Nanobody variants against a YozE SAM-like domain-containing protein

The target is a YozE SAM-like domain-containing protein from Clostridia.

Target sequence: MTVTQEKRRLKMLFYTWMIKNHLKDNSAKGLLARSMKAEGNGFPKRRRLKTLVGYLEHRGASQEVMDALVECWEEYENHERESHRTEAG

Starting nanobody, numbered sequentially rather than by an antibody scheme: QVQLVETGGGLVQPGGSLKLSCAASGSISSINLFGWYRQAPGKQRELVATMTSNGSTDSEDSVKGRFTISRDNAKNTVYLQMNSLKPEDTAVYYCNAIILAGGINEYWGQGTQVTVSS

Structure prediction before any mutation:
Amino acid sequence: MTVTQEKRRLKMLFYTWMIKNHLKDNSAKGLLARSMKAEGNGFPKRRRLKTLVGYLEHRGASQEVMDALVECWEEYENHERESHRTEAG
Amino acid sequence: QVQLVETGGGLVQPGGSLKLSCAASGSISSINLFGWYRQAPGKQRELVATMTSNGSTDSEDSVKGRFTISRDNAKNTVYLQMNSLKPEDTAVYYCNAIILAGGINEYWGQGTQVTVSS
């Protein structure tokens, strides 16, 4: 039996995950990813969803982009959760 | 309102070169991200290369070493130098711009045809 379940992997940033998974999409998720890339270092990269919502609201993002943010955040959180569980098993 | 105009497409033999231009015009003088995309018949549009306002570039692996994105900052114009062209590079090439002033705004050009054929 291993105890690797307690080890923590370096968490992929939401920013990096979005660029990897959605940059090319012809969708609101794609537009969000492209806007994040356009912002670059100015995008808040180590922040949680509430902060990202506030940032994009201040930026004037459309409701479609805001909905995409919430959906993509859920996908990202599920991916990170499953990646850590897979390592433990 | 911003308009993007692509030029420079055409017919070229395998191994040849082309240079595409994308000029932004309109009431917006600042572009946060320029991008080149392409769409081959029957395929989804795909990313080719991007350049941020500070000059950072990125490109798809299939074109690295062959395609070079560059920019004339004074003209808000980007270029795509395409070398060692292959038949699989045949596509309509589109310019894309992201402007992050007054919201998140995305603009696409009309496209320019690149055909690589013997």

All structures and binding effects described here are computed predictions, and none has been measured.

Variant 1. D58W+E106W replaces two acidic binder residues. Asp58 in CDR2 forms a salt bridge with target Lys37, while Glu106 in CDR3 forms one with target Arg34 and lies against target Leu31. The predicted effect is to weaken binding greatly, and the starting design remains the incumbent. The variant cannot be placed reliably on the target. Lost charge pairing and added bulk are both plausible causes.

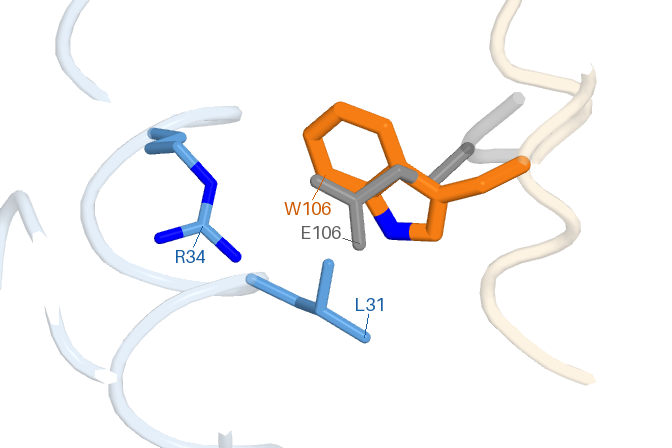
E106W beside target Leu31 and Arg34, with the old side chain gray, the new one orange and target residues blue. These views use one predicted model apiece and draw its polar contacts as dashes; only those that persist from model to model count as bonds in the text.

Variant 2. D58G+N96I removes the side chain that pairs with target Lys37 and changes a CDR3 residue that only grazes target Arg34. Where these mutations are made, predicted affinity falls, and the incumbent stays. Gly58 has no lasting contact and Ile96 remains marginal. Binder Tyr37 gains contact with target Arg34, and binder Ile98 with target Ser35, but these apparently cannot make up for the missing salt bridge.

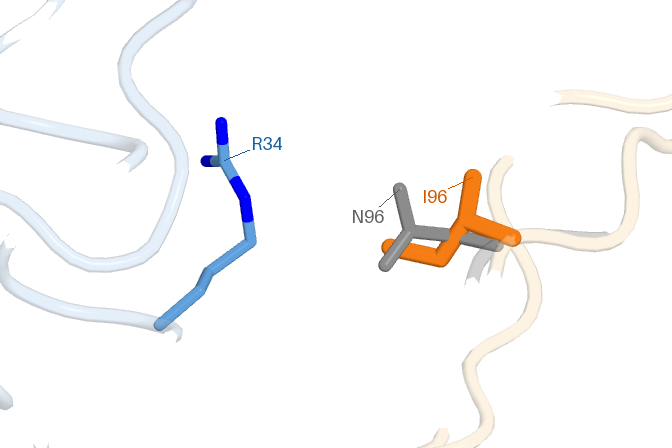
N96I beside target Arg34.

Variant 3. L33M+I104L alters two hydrophobic binder residues. Leu33 in CDR1 rests on target Lys37 and Ala38, and Ile104 in CDR3 on target Leu31, Ser35, Arg59 and Ala61. This form is predicted to bind better than the incumbent and takes its place. Met33 keeps the same partners, and Leu104 keeps all but Leu31. Flexible methionine or the differently branched leucine may fit more comfortably, but the contacts do not explain the gain or show which mutation supplies it.

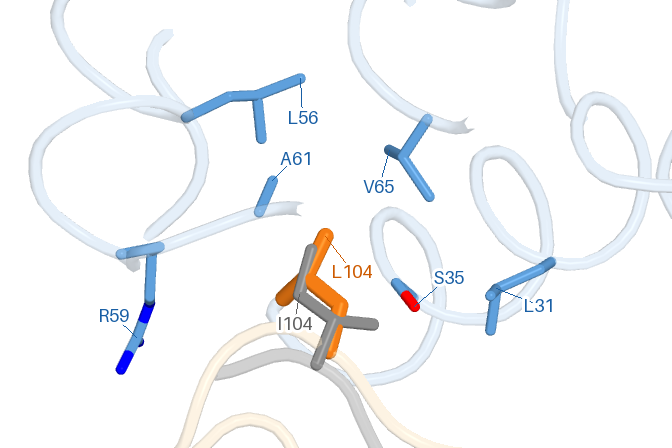
I104L among target Leu31, Ser35, Leu56, Arg59, Ala61 and Val65.

Variant 4. G103S adds a small side chain to CDR3, where the backbone of Gly103 hydrogen-bonds to the backbone of target Arg59. The calculations indicate that it strongly disfavors complex formation, so it is dropped. Ser103 loses that bond and merely brushes target Arg59 and Gly60. Binder Leu104 leaves target Ala61, although binder Leu100 gains a backbone hydrogen bond to Arg59. The loop probably needs a conformation, or a closeness of approach, that glycine allows and serine does not.

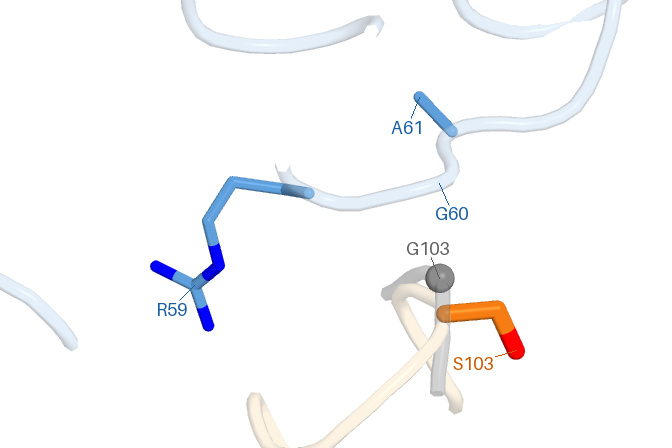
G103S beside target Arg59, Gly60 and Ala61.

Variant 5. G103E+E106D puts an acid at the glycine bonded to target Arg59 and shortens the acid that meets target Leu31 and Arg34. Set against the incumbent, its modelled binding is far inferior, and it is discarded. Asp106 preserves both the salt bridge and the Leu31 contact. Glu103 loses the backbone bond and forms no salt bridge with Arg59. Binder Leu104 also leaves that arginine, while binder Leu100 gains a backbone bond to it. Position 103 is the likelier cause, though a cost from Asp106 cannot be excluded.

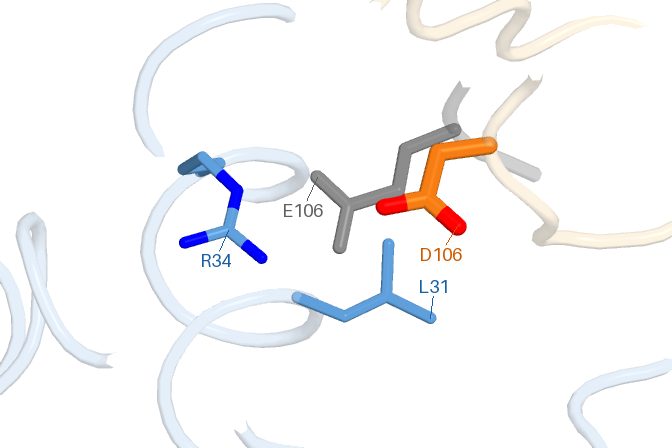
E106D beside target Leu31 and Arg34.

Variant 6. D58S+L104G trims the binder's partner for target Lys37 and the leucine lying against target Ser35, Arg59 and Ala61. After these mutations, the binder is expected to show a large loss in affinity, and the incumbent stands. Ser58 makes no consistent contact, Gly104 hardly reaches the target, and the whole binder shifts. Binder Met33 moves from target Lys37 to Ser35, binder Thr50 and Ile98 lose contacts, and framework Gln44 now hydrogen-bonds to target Lys24. Removing anchors from separate loops probably lets the binder slide.

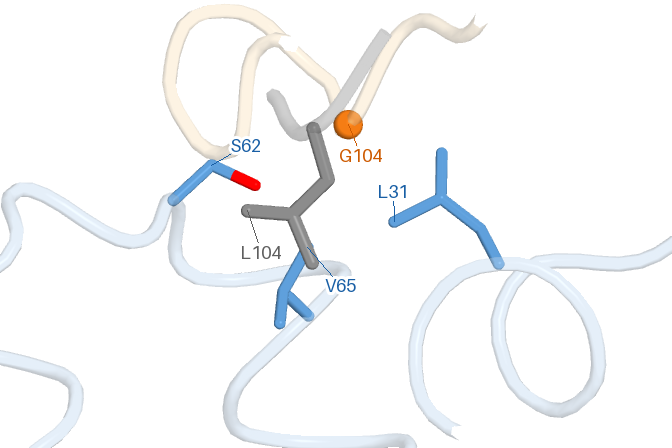
L104G near target Leu31, Ser62 and Val65, with the old binder laid onto the new pose.

Variant 7. I98L+G102L changes two CDR3 residues. Ile98 sits against target Arg34 and Ala38, and Gly102 just skims target Arg59. The computed effect is a sharp weakening of binding, and neither mutation is kept. Leu98 meets target Leu31, Arg34 and Ser35 but leaves Ala38, while Leu102 finds no stable partner. Binder Leu100 also loses target Ala38, and binder Thr50 loses target Lys37. Altered branching at 98 or reduced backbone freedom at 102 could unsettle the loop.

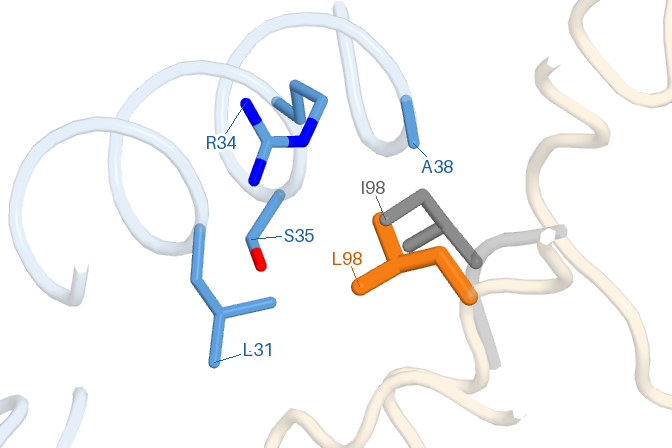
I98L among target Leu31, Arg34, Ser35 and Ala38.

Variant 8. I98W+L100Y introduces aromatic rings into CDR3, where Ile98 touches target Arg34 and Ala38, and Leu100 touches target Ser35, Ala38, Glu39 and Arg59. With this pair, predicted affinity drops steeply, and the incumbent is retained. No dependable binding arrangement emerges. Both original side chains lie against the same target helix, which may leave too little room for one or both rings.

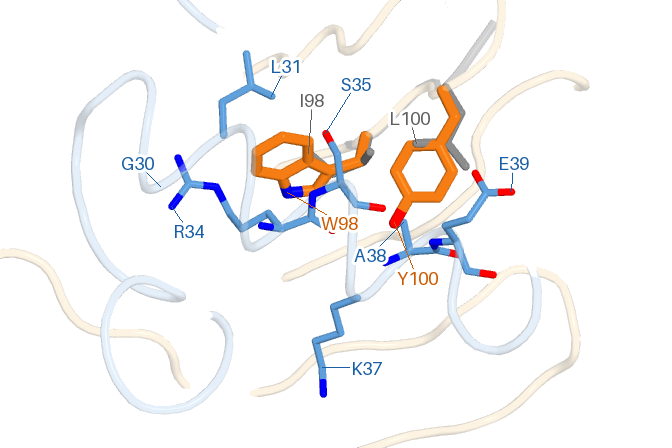
I98W+L100Y laid onto the earlier design's pose, near target Leu31, Arg34, Ser35, Lys37, Ala38 and Glu39.

Variant 9. T50D changes a CDR2 threonine that rests against target Lys37. Against the target, this form is predicted to perform better than the incumbent, and it is carried forward. Asp50 keeps the contact and adds a salt bridge, while binder Asp58 now also nestles against the lysine. This mutation acts alone, and the likely reason for its gain is charge complementarity: a second carboxylate joins Asp58 around the positive amino group.

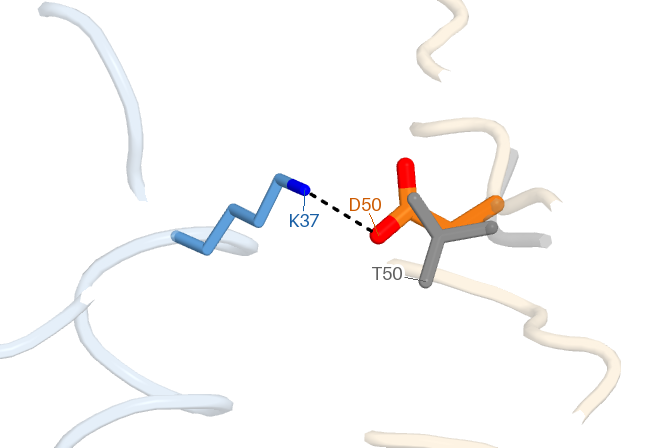
T50D beside target Lys37.

Variant 10. G103Y+L104I replaces the glycine bonded to target Arg59 and restores isoleucine where Leu104 meets target Ser35, Arg59 and Ala61. The calculations suggest that the pair disfavors complex formation, and the incumbent holds. Tyr103 leans on target Gly60 without the backbone bond, and Ile104 touches target Leu31 and Ser35. Binder Glu106 gains packing against target Arg34, but binder Leu100 loses Arg59 and binder Asp58 fits less closely against target Lys37. CDR3 appears to have loosened its hold on Arg59.

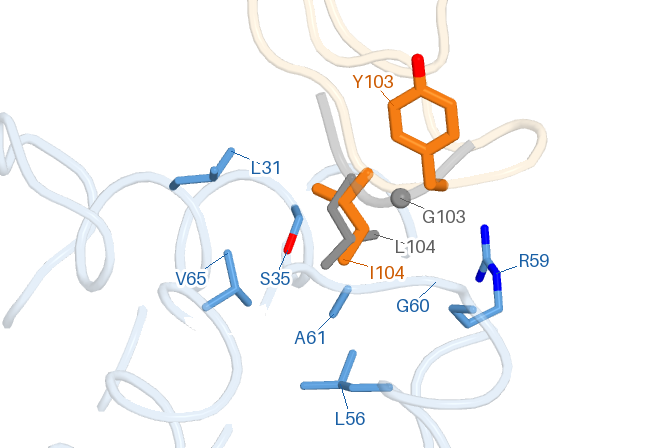
G103Y+L104I among target Leu31, Ser35, Leu56, Arg59, Gly60, Ala61 and Val65.

Variant 11. G103Y+N105R combines the same substitution opposite target Arg59 with a change at binder Asn105, which lightly touches target Leu31. Compared with the incumbent, its predicted binding is greatly inferior, and it is set aside. Tyr103 again trades the backbone bond for contact with target Gly60, and Arg105 engages nothing consistently. Binder Leu100 and Leu104 both lose Arg59, and Leu104 also leaves target Ala61. The disturbed loop may be explanation enough, leaving the role of Arg105 uncertain.

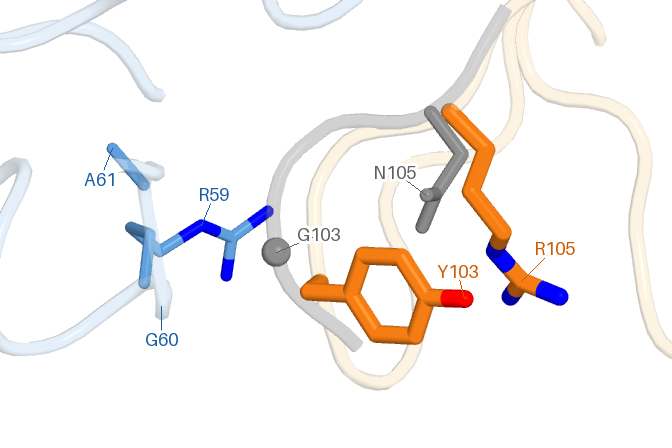
G103Y+N105R near target Arg59, Gly60 and Ala61.

Variant 12. G103Y alone replaces the binder glycine that hydrogen-bonds to target Arg59. After this mutation, the binder shows a large predicted loss in affinity, so the incumbent is unchanged. Tyr103 makes only glancing contact with target Arg59 and Gly60. Binder Leu100 and Leu104 lose Arg59, and binder Asp58 loses packing against target Lys37. The tyrosine is thus sufficient for the loss, probably by disturbing the loop. The milder result of variant 10 suggests that Ile104 partly accommodates it.

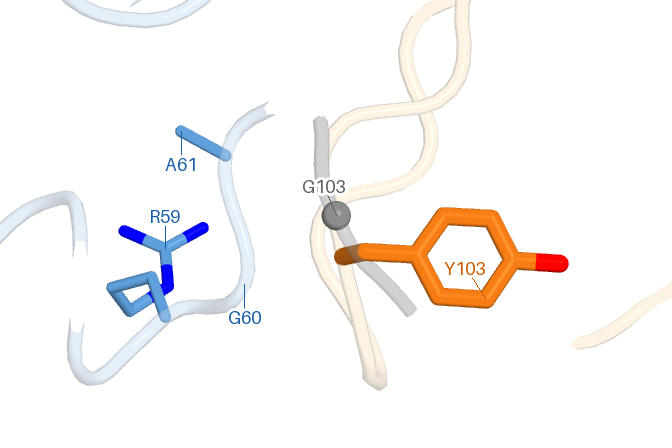
G103Y beside target Arg59, Gly60 and Ala61.

Variant 13. F34V+G103Y changes a CDR1 phenylalanine with no regular target contact, together with the glycine bonded to target Arg59. The pair is predicted to weaken binding severely and is not adopted. Val34 stays out of the interface. Tyr103 now lies against target Ser35, Leu56 and Arg59, but the backbone bond is gone, and binder Leu100 and Leu104 again lose Arg59. Even a well-contacted ring seems unable to replace the arrangement that glycine permits.

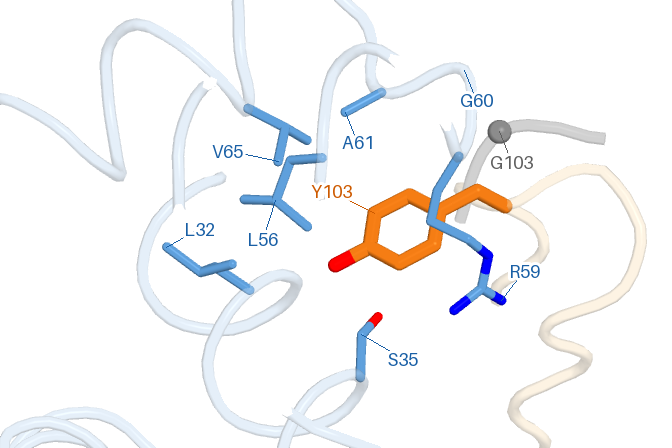
G103Y among target Leu32, Ser35, Leu56, Arg59, Gly60, Ala61 and Val65.

Variant 14. L100I+G103P alters the CDR3 leucine touching target Ser35, Ala38, Glu39 and Arg59, along with the glycine bonded to Arg59. Where both mutations are made, modelled affinity falls a long way, and the incumbent remains. Ile100 retains only Ala38 and Glu39, Pro103 scarcely meets the target, and binder Leu104 loses target Arg59 and Ala61. Proline restricts the backbone and has no amide hydrogen, so it is probably a poor substitute here. The share due to Ile100 is unresolved.

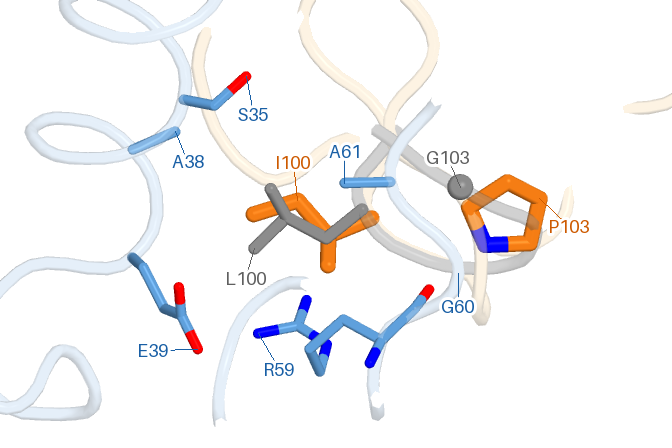
L100I+G103P near target Ser35, Ala38, Glu39, Arg59, Gly60 and Ala61.

Variant 15. T52V+G103Y changes a CDR2 threonine at the fringe of target Lys37 and Ala38, plus the glycine bonded to target Arg59. This form is predicted to perform much worse than the incumbent, which stays. Val52 remains peripheral, and Tyr103 only grazes target Arg59 and Ala61. Binder Leu100 exchanges packing for a backbone hydrogen bond to Arg59, and framework Leu47 leaves target Leu23. The result resembles G103Y alone, suggesting that Val52 offers no rescue.

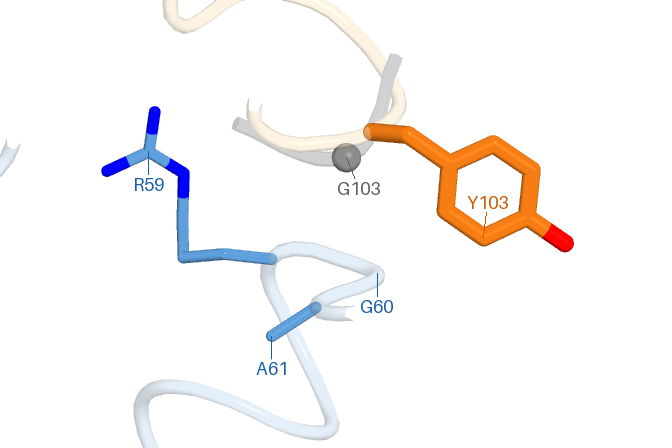
G103Y near target Arg59, Gly60 and Ala61.

Variant 16. I98V+L104Y shortens the CDR3 residue against target Arg34 and Ala38 and enlarges the one against target Ser35, Arg59 and Ala61. The calculations indicate that the pair favors complex formation, and it becomes the incumbent. Val98 keeps its partners and adds Ser35. Tyr104 lies against target Leu32, Ser35, Leu56 and Arg59 and hydrogen-bonds to target Glu39, while binder Leu100 swaps its packing against Arg59 for a backbone bond. Tyrosine plausibly suits this site between helices because its ring covers hydrophobic surface while its hydroxyl reaches an acid. Neither mutation is tested alone, so the credit cannot be divided.

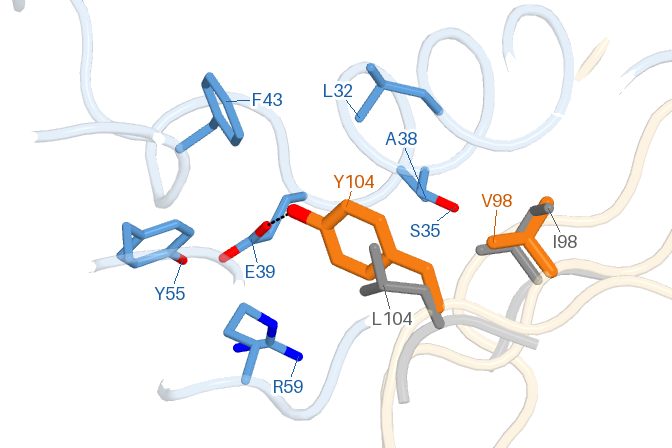
I98V+L104Y among target Leu32, Ser35, Ala38, Glu39, Phe43, Tyr55 and Arg59.

Variant 17. E106V replaces the CDR3 glutamate that touches target Leu31 and forms a salt bridge with target Arg34. Set against the incumbent, its computed binding is far inferior, and it is dropped. The prediction settles on no trustworthy complex. Valine could offer Leu31 a hydrophobic surface but cannot pair with arginine, so this single mutation points to the importance of the negative charge.

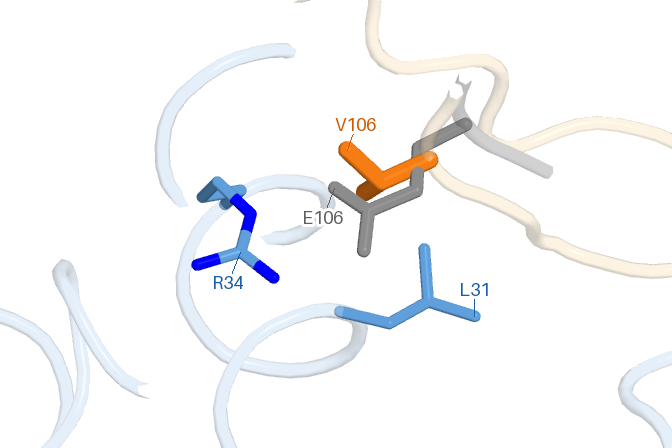
E106V laid onto the earlier design's pose, beside target Leu31 and Arg34.

Variant 18. D58N+E106F turns the binder acid paired with target Lys37 into an amide, and the one meeting target Leu31 and Arg34 into an aromatic residue. After these mutations, a large loss in affinity is expected, and the incumbent stands. The variant's position on the target is too uncertain to assign contacts. Removing the charge at 106 may be enough to explain this, as in variant 17, so the effect of Asn58 is unknown.

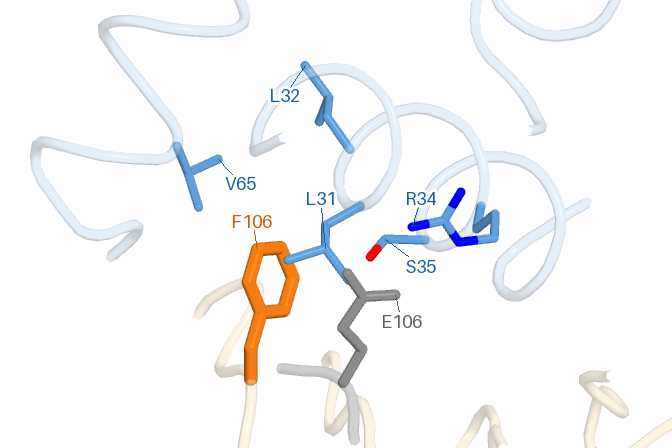
E106F near target Leu31, Leu32, Arg34, Ser35 and Val65.

The best design overall is variant 16, which differs from the start by L33M+T50D+I98V+I104Y. It is predicted to bind far better than the starting nanobody, and its interface is modelled with confidence.

Final sequence: QVQLVETGGGLVQPGGSLKLSCAASGSISSINMFGWYRQAPGKQRELVADMTSNGSTDSEDSVKGRFTISRDNAKNTVYLQMNSLKPEDTAVYYCNAVILAGGYNEYWGQGTQVTVSS

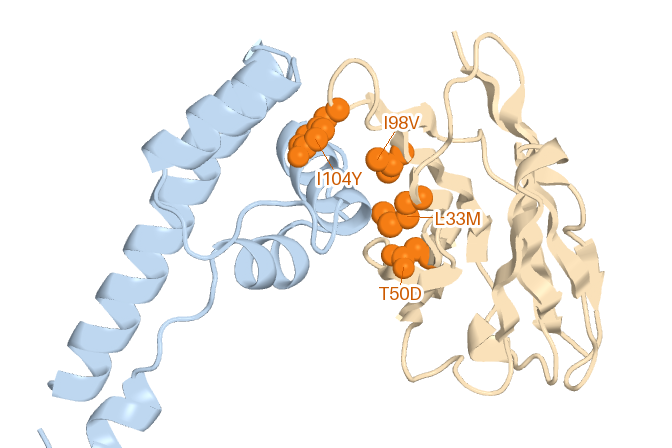
The whole final complex, with the target pale blue, the binder pale orange and the side chains that differ from the start as orange spheres.

For this target, the predictions favor acidic binder residues facing the basic side chains of one helix. Glu106 pairs with target Arg34, and Asp50 and Asp58 with target Lys37. Aspartate at 106 keeps the salt bridge but appears only in a variant predicted to bind poorly. The case for Asp58 is less direct than for the other two acids, because it is never changed alone.

Along the same helix, from target Arg34 to Glu39, the favored residues are hydrophobic and of modest size: Met33, Val98 and Leu100. Position 104 accepts a larger side chain, with tyrosine reaching target Leu32 and Leu56 and bonding to Glu39. Position 103 calls for glycine and its backbone bond to target Arg59. Framework residues complete the modelled interface. Tyr37 and Trp108 lie against target Arg34, Leu47 touches target Leu23, and Arg45 bonds to the backbone of target Lys24 and Asp25, although its charge sits close to that of Arg34.

The predictions argue most clearly against replacing Gly103, where serine, glutamate, tyrosine and proline all accompany losses, and against an uncharged residue at 106. On evidence from combined mutations only, they also disfavor removing the acid at 58, stripping the side chain from 104, placing leucines at both 98 and 102, and placing large aromatic rings at both 98 and 100.